Tuning an antibody Fv against dynein light chain

The target is dynein light chain from Oomycota: MSKAVKKDDVTVGALRIVHKDSSKEMEDLIVNSATNALKAYYKGEKNHFTEVAQQIKKELEDANDGCWHVVVGKSFGSFVTHEVKKMVYFFLGQIGFLVFRHG

The starting Fv, with VH and VL each numbered sequentially, is: VH: EVQLQQSGPELVKPGASVKMSCKASGYTFTDALMNWVKQSHGKSLEWIGRITPDVGYSFYNQKFKGKATLTVDKSSRTAHMELRSLTSADSALYFCVRIDLDNSGVMDYWGQGTTVTVSS VL: DILLTQSPAILSVSPGERVSFSCRASQSISNYLHWYQQRTNGSPRLVIKYASTLESGIPSRFSGSGSGTDFTLSINSVESEDIADYYCQQSRTNPLTFGGGTKLEIK

Backbone model:
Amino acid sequence: MSKAVKKDDVTVGALRIVHKDSSKEMEDLIVNSATNALKAYYKGEKNHFTEVAQQIKKELEDANDGCWHVVVGKSFGSFVTHEVKKMVYFFLGQIGFLVFRHG
Amino acid sequence: EVQLQQSGPELVKPGASVKMSCKASGYTFTDALMNWVKQSHGKSLEWIGRITPDVGYSFYNQKFKGKATLTVDKSSRTAHMELRSLTSADSALYFCVRIDLDNSGVMDYWGQGTTVTVSS
Amino acid sequence: DILLTQSPAILSVSPGERVSFSCRASQSISNYLHWYQQRTNGSPRLVIKYASTLESGIPSRFSGSGSGTDFTLSINSVESEDIADYYCQQSRTNPLTFGGGTKLEIK
């Protein structure tokens, strides 16, 4: 039996949503984008969380209008203005993500 | 205070394997990447690879794929590196090195090093 | 792989003199360049991160500058405790790579 090797079989840790103001569809898009970017980091395709944030921002802006903002890190405080239904704050394992649209 | 305590020196025969340890203290073990660096006789430094303790994923410098295997034991806050198929070229000083996830690529704390000597 | 070239191989100076260590990258690494000090029989110690940010606990006589491909570590008044090997390291891309080192001697 052949063992199929998937290029992206890296896990990213458990999803934990801290706070959201988002449709289910938007939340899924955001979390999926963050998952892919964090996998790239673990695989060594990226070395810095700013690159993870850049990938998420680009993917969201390519798929949606508006200016998206992304913060990535282990721990941070935040207080932001965001458009209605356009914000998710969540963790993948130990890594936190604040993603929102404004402007 | 962050400390990385490495296992003692190893004298081994060609063709054998060696497994060394690095015990971390003074920080939350899963908040940082554990890296390994080889220092050869002429003082040259080479990055071997890293392991992400939270998820257990290892990423290697291509030069060391197949030579080194990185693992972690979260319960004992200990990282391990195994070197296989040893040759005299593997004789060196090996450091474990912490890279904080928030300061990616910056080697902020180093272990004291483990000397590996491969002799026939 | 990004090659880091350090020059000169040896710096020999009198106490109190200003010294500068050069590190050149084979391609732009922005400010992802870090400096380490390794005393005889010791482990490397972080001195400067991100080209110019002094690490906590490092004396203020140390400074770093540069961006892109040309980087400099400076000690504005060398002390005997500064006798060591100094290495630059880039973190722009994997694999992480080091320069060959510069030895500081006091004459």

All structures and binding effects here are predicted by computer, and none is measured in a laboratory.

Mutant 1. Problem: Does swapping VH arginine 50 to isoleucine, phenylalanine 59 to leucine and serine 104 to leucine make a better binder? Solution: No, the prediction is a far worse one. In the starting design, VH Arg50 and Ser104 hydrogen-bond to the target's Tyr41, Ser104 also bonds to its Asn47 backbone, and VH Phe59 rests against its Lys43 and Gly44. The mutant has no reliable docked structure. Aliphatic side chains cannot make those bonds, a plausible cause of the drop.

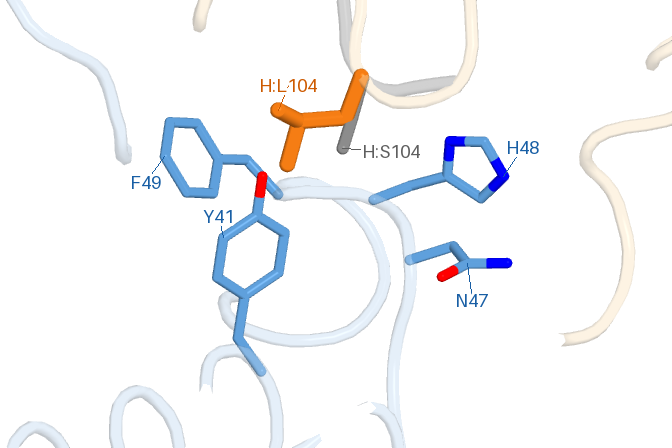
VH serine 104 to leucine, overlaid on the earlier pose near target Tyr41 and Asn47, with the old side chain gray, the new one orange and target residues blue. Dashes in these pictures mark polar contacts in a single prediction; the text goes by what most predictions agree on, which may be fewer bonds.

Mutant 2. Problem: With VH tyrosine 57 to glutamate and VL serine 91 to proline, is the Fv predicted to bind more tightly than the running best? Solution: No, binding is essentially unchanged. VH Glu57 keeps the tyrosine's contacts with target Val10 and Tyr42 but lets go of Lys43. VL Pro91 bonds to target Asn47 and His48 through its backbone, just as serine does, which may be why it is tolerated. VH Ser104 loses its bond to target Tyr41 at no evident cost.

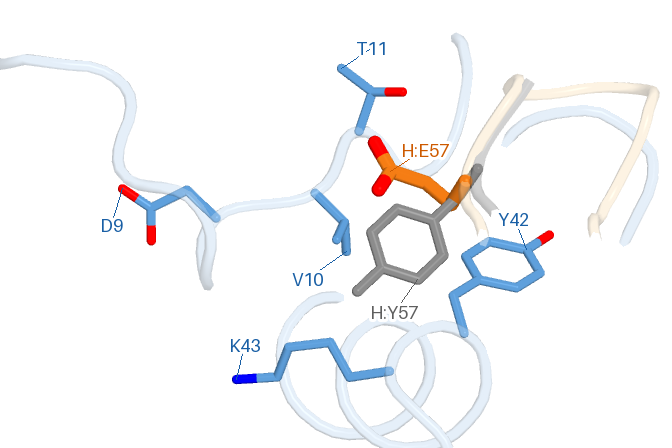
VH tyrosine 57 to glutamate, beside target Val10, Tyr42 and Lys43.

Mutant 3. Problem: If VL tyrosine 32 to histidine, serine 91 to tyrosine and leucine 96 to alanine go in, is the complex more or less stable? Solution: Less stable, as modelled. VL His32 still meets target His48. VL Tyr91 keeps the backbone bond to His48 but now only leans on target Asn47, and VL Ala96 loses the leucine's faint touch there. A looser hold on Asn47 may be the cost, even though VH Asp102 gains a salt bridge to target Lys74.

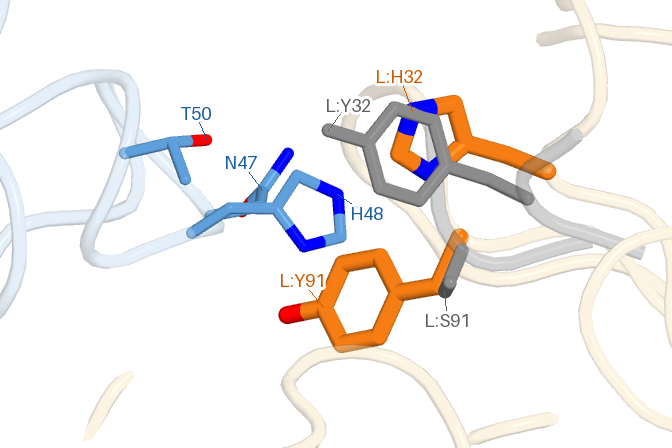
VL serine 91 to tyrosine and tyrosine 32 to histidine, near target Asn47 and His48.

Mutant 4. Problem: Do VH tyrosine 57 to asparagine, VH serine 104 to asparagine and VL asparagine 94 to histidine improve the binder? Solution: No, it is predicted to be worse. VH Asn57 trades contact with target Lys43 for a bond to the Thr11 backbone, while VH Asn104 reproduces serine's contacts. VL His94 holds target Asn47 but drops the bond to the Gly44 backbone. With gains offsetting losses, the contacts do not clearly explain the result.

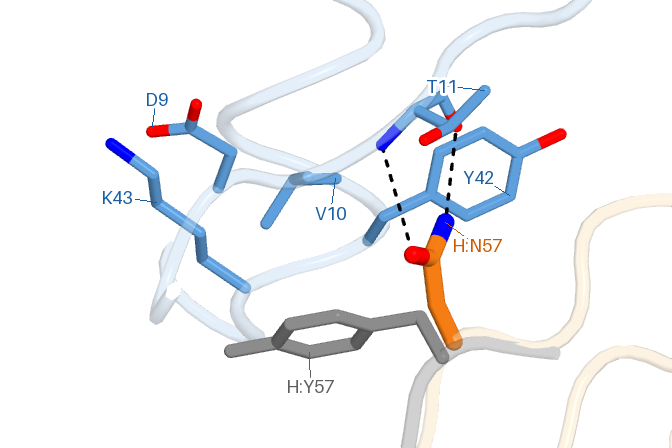
VH tyrosine 57 to asparagine, near target Val10, Thr11, Tyr42 and Lys43.

Mutant 5. Problem: Does a mutant with VH leucine 101 to glutamate and VL leucine 96 to isoleucine grip the target more tightly than the running best? Solution: No, predicted binding is far weaker. VH Leu101 nestles among target Tyr41, Phe49, Ile95 and Lys74, whereas VL Leu96 only grazes target Asn47. No dependable pose emerges after the swaps. Burying a carboxylate in that largely hydrophobic pocket is the likelier cause, since a charge is costly to strip of water.

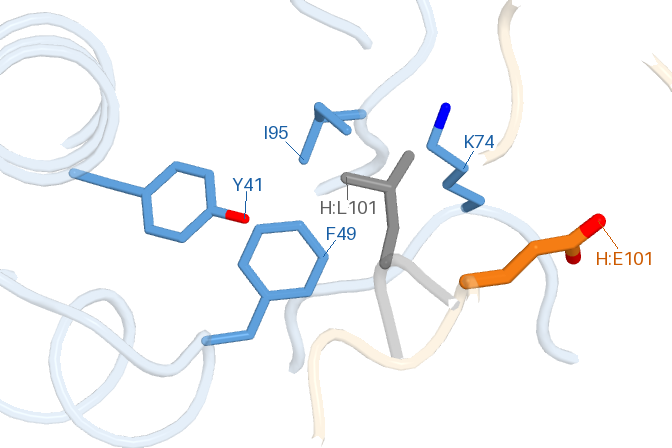
VH leucine 101 to glutamate, among target Tyr41, Phe49, Lys74 and Ile95.

Mutant 6. Problem: What do VH aspartate 102 to methionine and VL asparagine 94 to aspartate do to the stability of the complex? Solution: Its computed stability falls sharply, and its geometry becomes uncertain. In the running best, VH Asp102 bonds to the target's Lys74 backbone, and VL Asn94 bonds to its Gly44 backbone and Asn47. Methionine removes a negative charge beside a lysine, and aspartate cannot donate hydrogen bonds as an amide does. Either could be responsible.

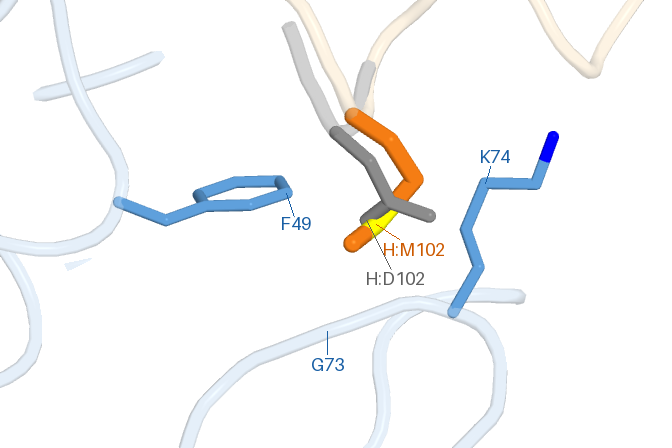
VH aspartate 102 to methionine, near target Phe49, Gly73 and Lys74.

Mutant 7. Problem: Is the binder better with VH aspartate 54 to serine and serine 104 to aspartate? Solution: No, it is predicted to be about the same. VH Ser54 gives up aspartate's bond to the target's Gln94 backbone and just brushes its Tyr42. VH Asp104 leaves target Tyr41 and Asn47 to bond with His48. Both original sets of contacts seem replaceable, at least when these small polar residues step in.

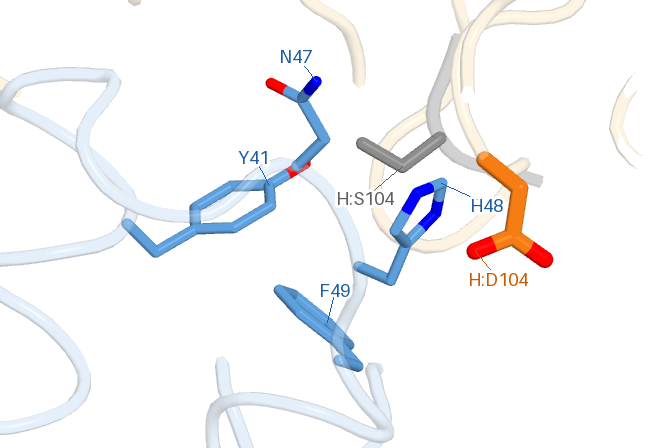
VH serine 104 to aspartate, near target Tyr41, Asn47 and His48.

Mutant 8. Problem: Do VH valine 55 to asparagine, VL serine 91 to aspartate and VL asparagine 94 to threonine tighten binding over the running best? Solution: No, modelled binding hardly moves. VH Asn55 exchanges hydrophobic contact with target Val12 and Tyr42 for a bond to the Thr11 backbone. VL Asp91 preserves the backbone bonds to target Asn47 and His48. VL Thr94 releases Asn47 but still bonds to target Gly44. These look like roughly even trades.

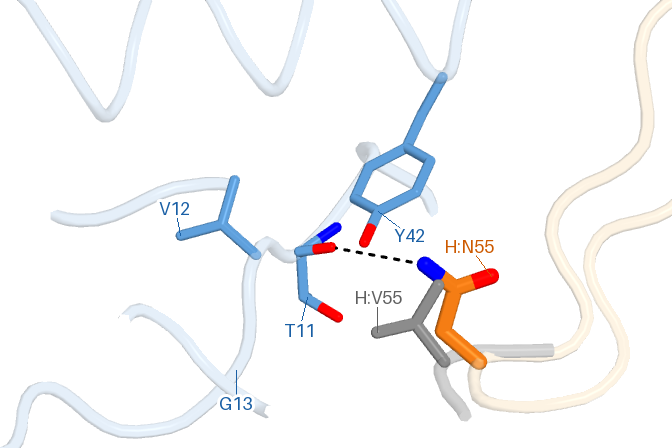
VH valine 55 to asparagine, beside target Thr11, Val12 and Tyr42.

Mutant 9. Problem: With VH arginine 50 to threonine and aspartate 54 to leucine, is the complex more or less stable? Solution: Less stable, by prediction. The original residues bond to the backbones of target Tyr41 and Gln94, respectively, and neither replacement finds a lasting contact. The Fv shifts, and VH Val55 slips off target Val12. Mutant 7 tolerates losing the Gln94 bond, so suspicion falls on the missing arginine, though the leucine may contribute.

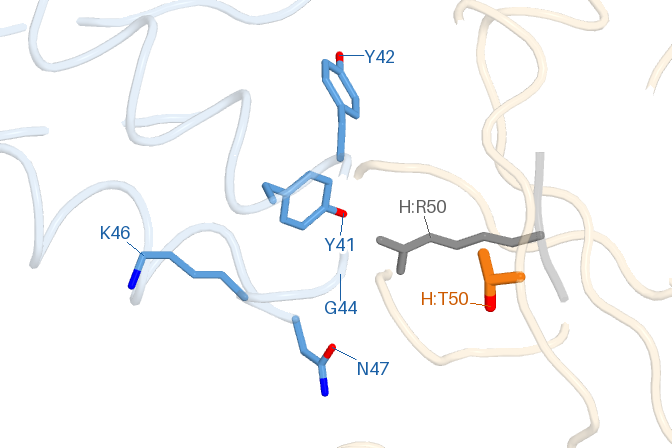
VH arginine 50 to threonine, near target Tyr41, Tyr42 and Gly44.

Mutant 10. Problem: Do VH arginine 50 to leucine and phenylalanine 59 to tyrosine make a better binder? Solution: No, a far worse one is expected, with no trustworthy pose. Leucine cannot replace arginine's bond to the target's Tyr41 backbone, and tyrosine adds a hydroxyl to the ring that lies against target Lys43 and Gly44. Arginine is again the suspect, but the swaps cannot be separated.

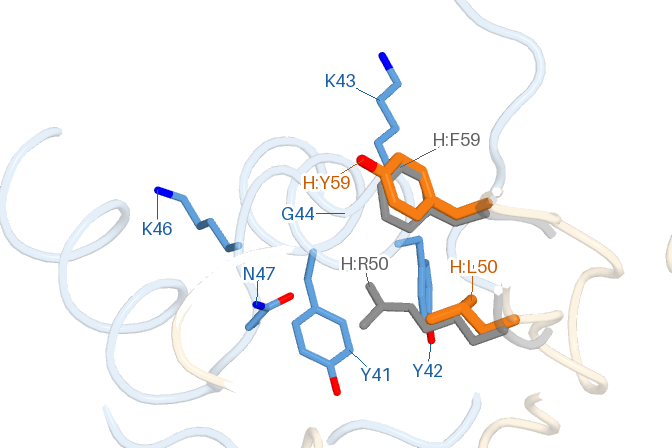
VH phenylalanine 59 to tyrosine and arginine 50 to leucine, near target Tyr41, Lys43 and Gly44.

Mutant 11. Problem: Does the Fv with VH tyrosine 57 to threonine, VH aspartate 100 to glutamate and VL asparagine 94 to histidine bind more tightly than the running best? Solution: No, predicted binding is much the same. VH Thr57 retains target Val10 and Lys43 but not Tyr42. VH Glu100 loses aspartate's salt bridge to target Lys74, which VH Leu101 also leaves. VL His94 keeps the bonds to target Gly44 and Asn47 and nestles against both, perhaps compensating. The salt bridge appears dispensable here.

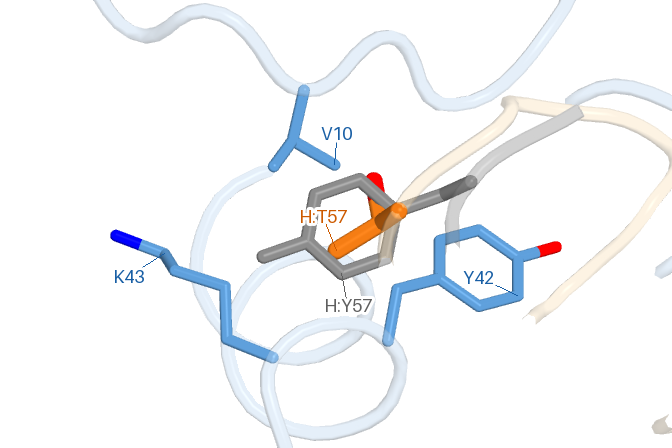
VH tyrosine 57 to threonine, beside target Val10, Tyr42 and Lys43.

Mutant 12. Problem: If VH phenylalanine 59 to tyrosine and leucine 101 to lysine go in, does the complex gain or lose stability? Solution: It is predicted to lose a great deal, and no convincing docking emerges. Lysine would bring a positive charge into leucine's pocket by target Tyr41, Phe49 and Ile95, right beside Lys74. Together with mutant 5, this suggests that the pocket dislikes either charge, although VH Tyr59 may also hurt near target Lys43.

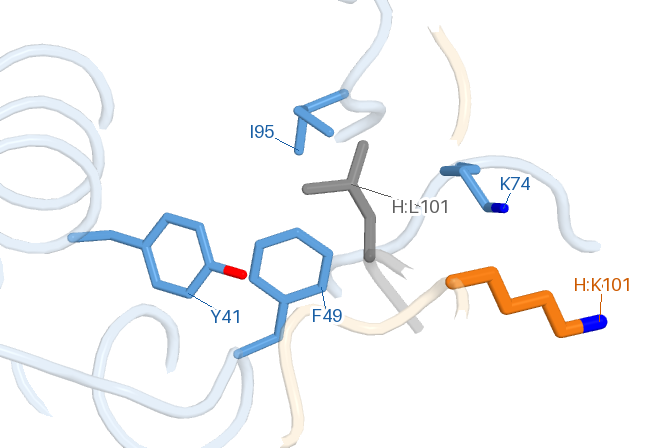
VH leucine 101 to lysine, overlaid on the earlier pose among target Tyr41, Phe49, Lys74 and Ile95.

Mutant 13. Problem: Do VH threonine 30 to asparagine and arginine 50 to lysine improve the binder? Solution: No, it is computed to be far worse, and its placement is unresolved. VH Thr30 only skims target Gln94, so the loss of VH Arg50, bonded to the target's Tyr41 backbone, is the likelier cause. Lysine keeps the charge, which hints that arginine's reach and flat, hydrogen-donating tip are what count.

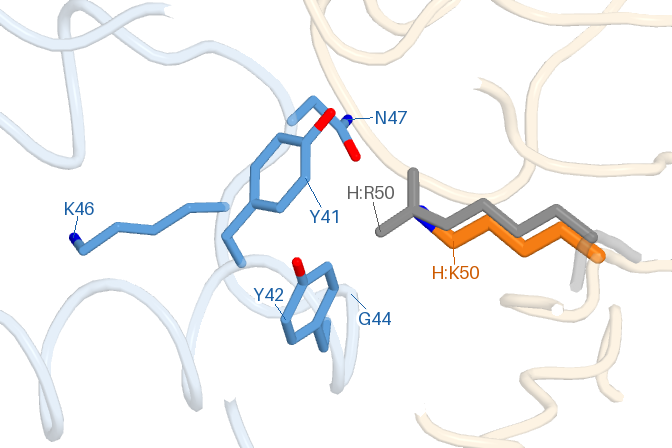
VH arginine 50 to lysine, near target Tyr41, Tyr42 and Gly44.

Mutant 14. Problem: With VH asparagine 103 to glutamate and VL serine 91 to lysine, is binding tighter than in the running best? Solution: Yes, it is predicted to be tighter. VH Asn103 has no steady partner, but the longer Glu103 bonds to the backbones of target Phe49 and Thr50; a carboxylate suits backbone NH groups. VL Lys91 bonds to the target's Asn47 backbone and keeps its own backbone bond to His48. VH Asp102 parts from target Lys74. The glutamate's new foothold plausibly helps, though it is not tested alone. Both swaps join the running best.

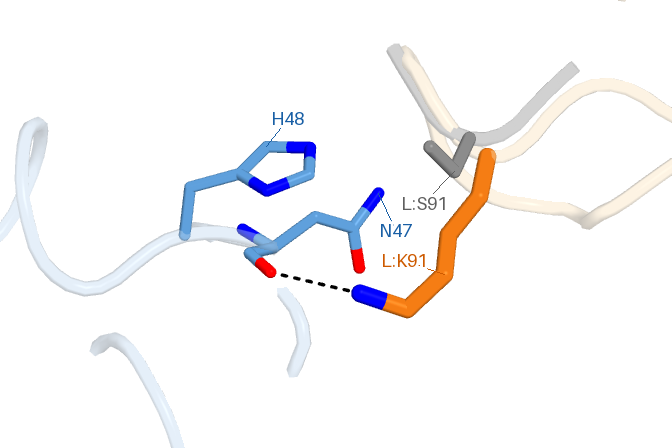
VL serine 91 to lysine, beside target Asn47 and His48.

Mutant 15. Problem: If VH threonine 52 to isoleucine, VH leucine 101 to isoleucine and VL asparagine 94 to serine go into the new running best, is the complex more or less stable? Solution: More stable, as modelled. VH Ile52 covers target Val12 as well as Tyr42. VH Ile101 keeps target Ile95, leaves Phe49, meets Tyr42, Lys74 and Gln94, and bonds to Tyr41 through its backbone. VL Ser94 trades bonds with target Gly44 and Asn47 for one to the Lys43 backbone. VH Leu33 now touches target Tyr42, and VH Arg50 moves its bond to that residue's backbone. Fuller hydrophobic burial of Tyr42 may explain the gain. All three swaps are kept.

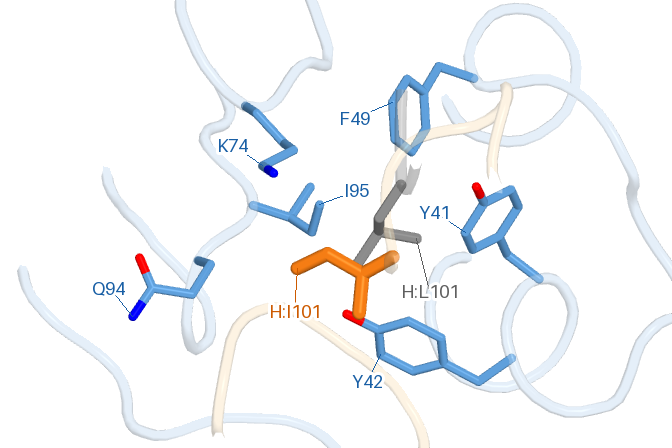
VH leucine 101 to isoleucine, among target Tyr41, Tyr42, Phe49, Lys74, Gln94 and Ile95.

The best design overall is mutant 15, which also carries the swaps of mutant 14. It is predicted to bind far better than the start, with a confidently modelled interface: VH: EVQLQQSGPELVKPGASVKMSCKASGYTFTDALMNWVKQSHGKSLEWIGRIIPDVGYSFYNQKFKGKATLTVDKSSRTAHMELRSLTSADSALYFCVRIDIDESGVMDYWGQGTTVTVSS VL: DILLTQSPAILSVSPGERVSFSCRASQSISNYLHWYQQRTNGSPRLVIKYASTLESGIPSRFSGSGSGTDFTLSINSVESEDIADYYCQQKRTSPLTFGGGTKLEIK

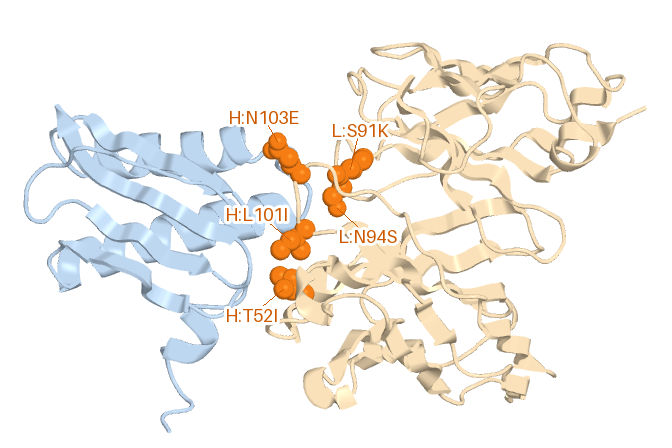
The whole final complex, with the target pale blue, the binder pale orange and the changed side chains as orange spheres.

So what does this target want? The predictions favor a hydrophobic grip around its Tyr41, Tyr42 and Ile95, supported by hydrogen bonds to exposed backbone. That means a branched aliphatic residue at VH 101, isoleucine at VH 52 against target Val12 and Tyr42, and arginine at VH 50 to reach the target's backbone. They also favor glutamate at VH 103 beside target Phe49 and a small polar residue at VL 94 near target Lys43 and Gly44. VH Phe59 and Asp102 are worth keeping, since they are replaced only in mutants that fare badly.

VH 57 and VL 91 look more forgiving, and the best design's VL Lys91 ends up without a clear target contact. The changes to avoid are a charge at VH 101 and any of the tested replacements for VH Arg50, even lysine. Because every mutant combines swaps, these preferences remain inferences from predicted patterns.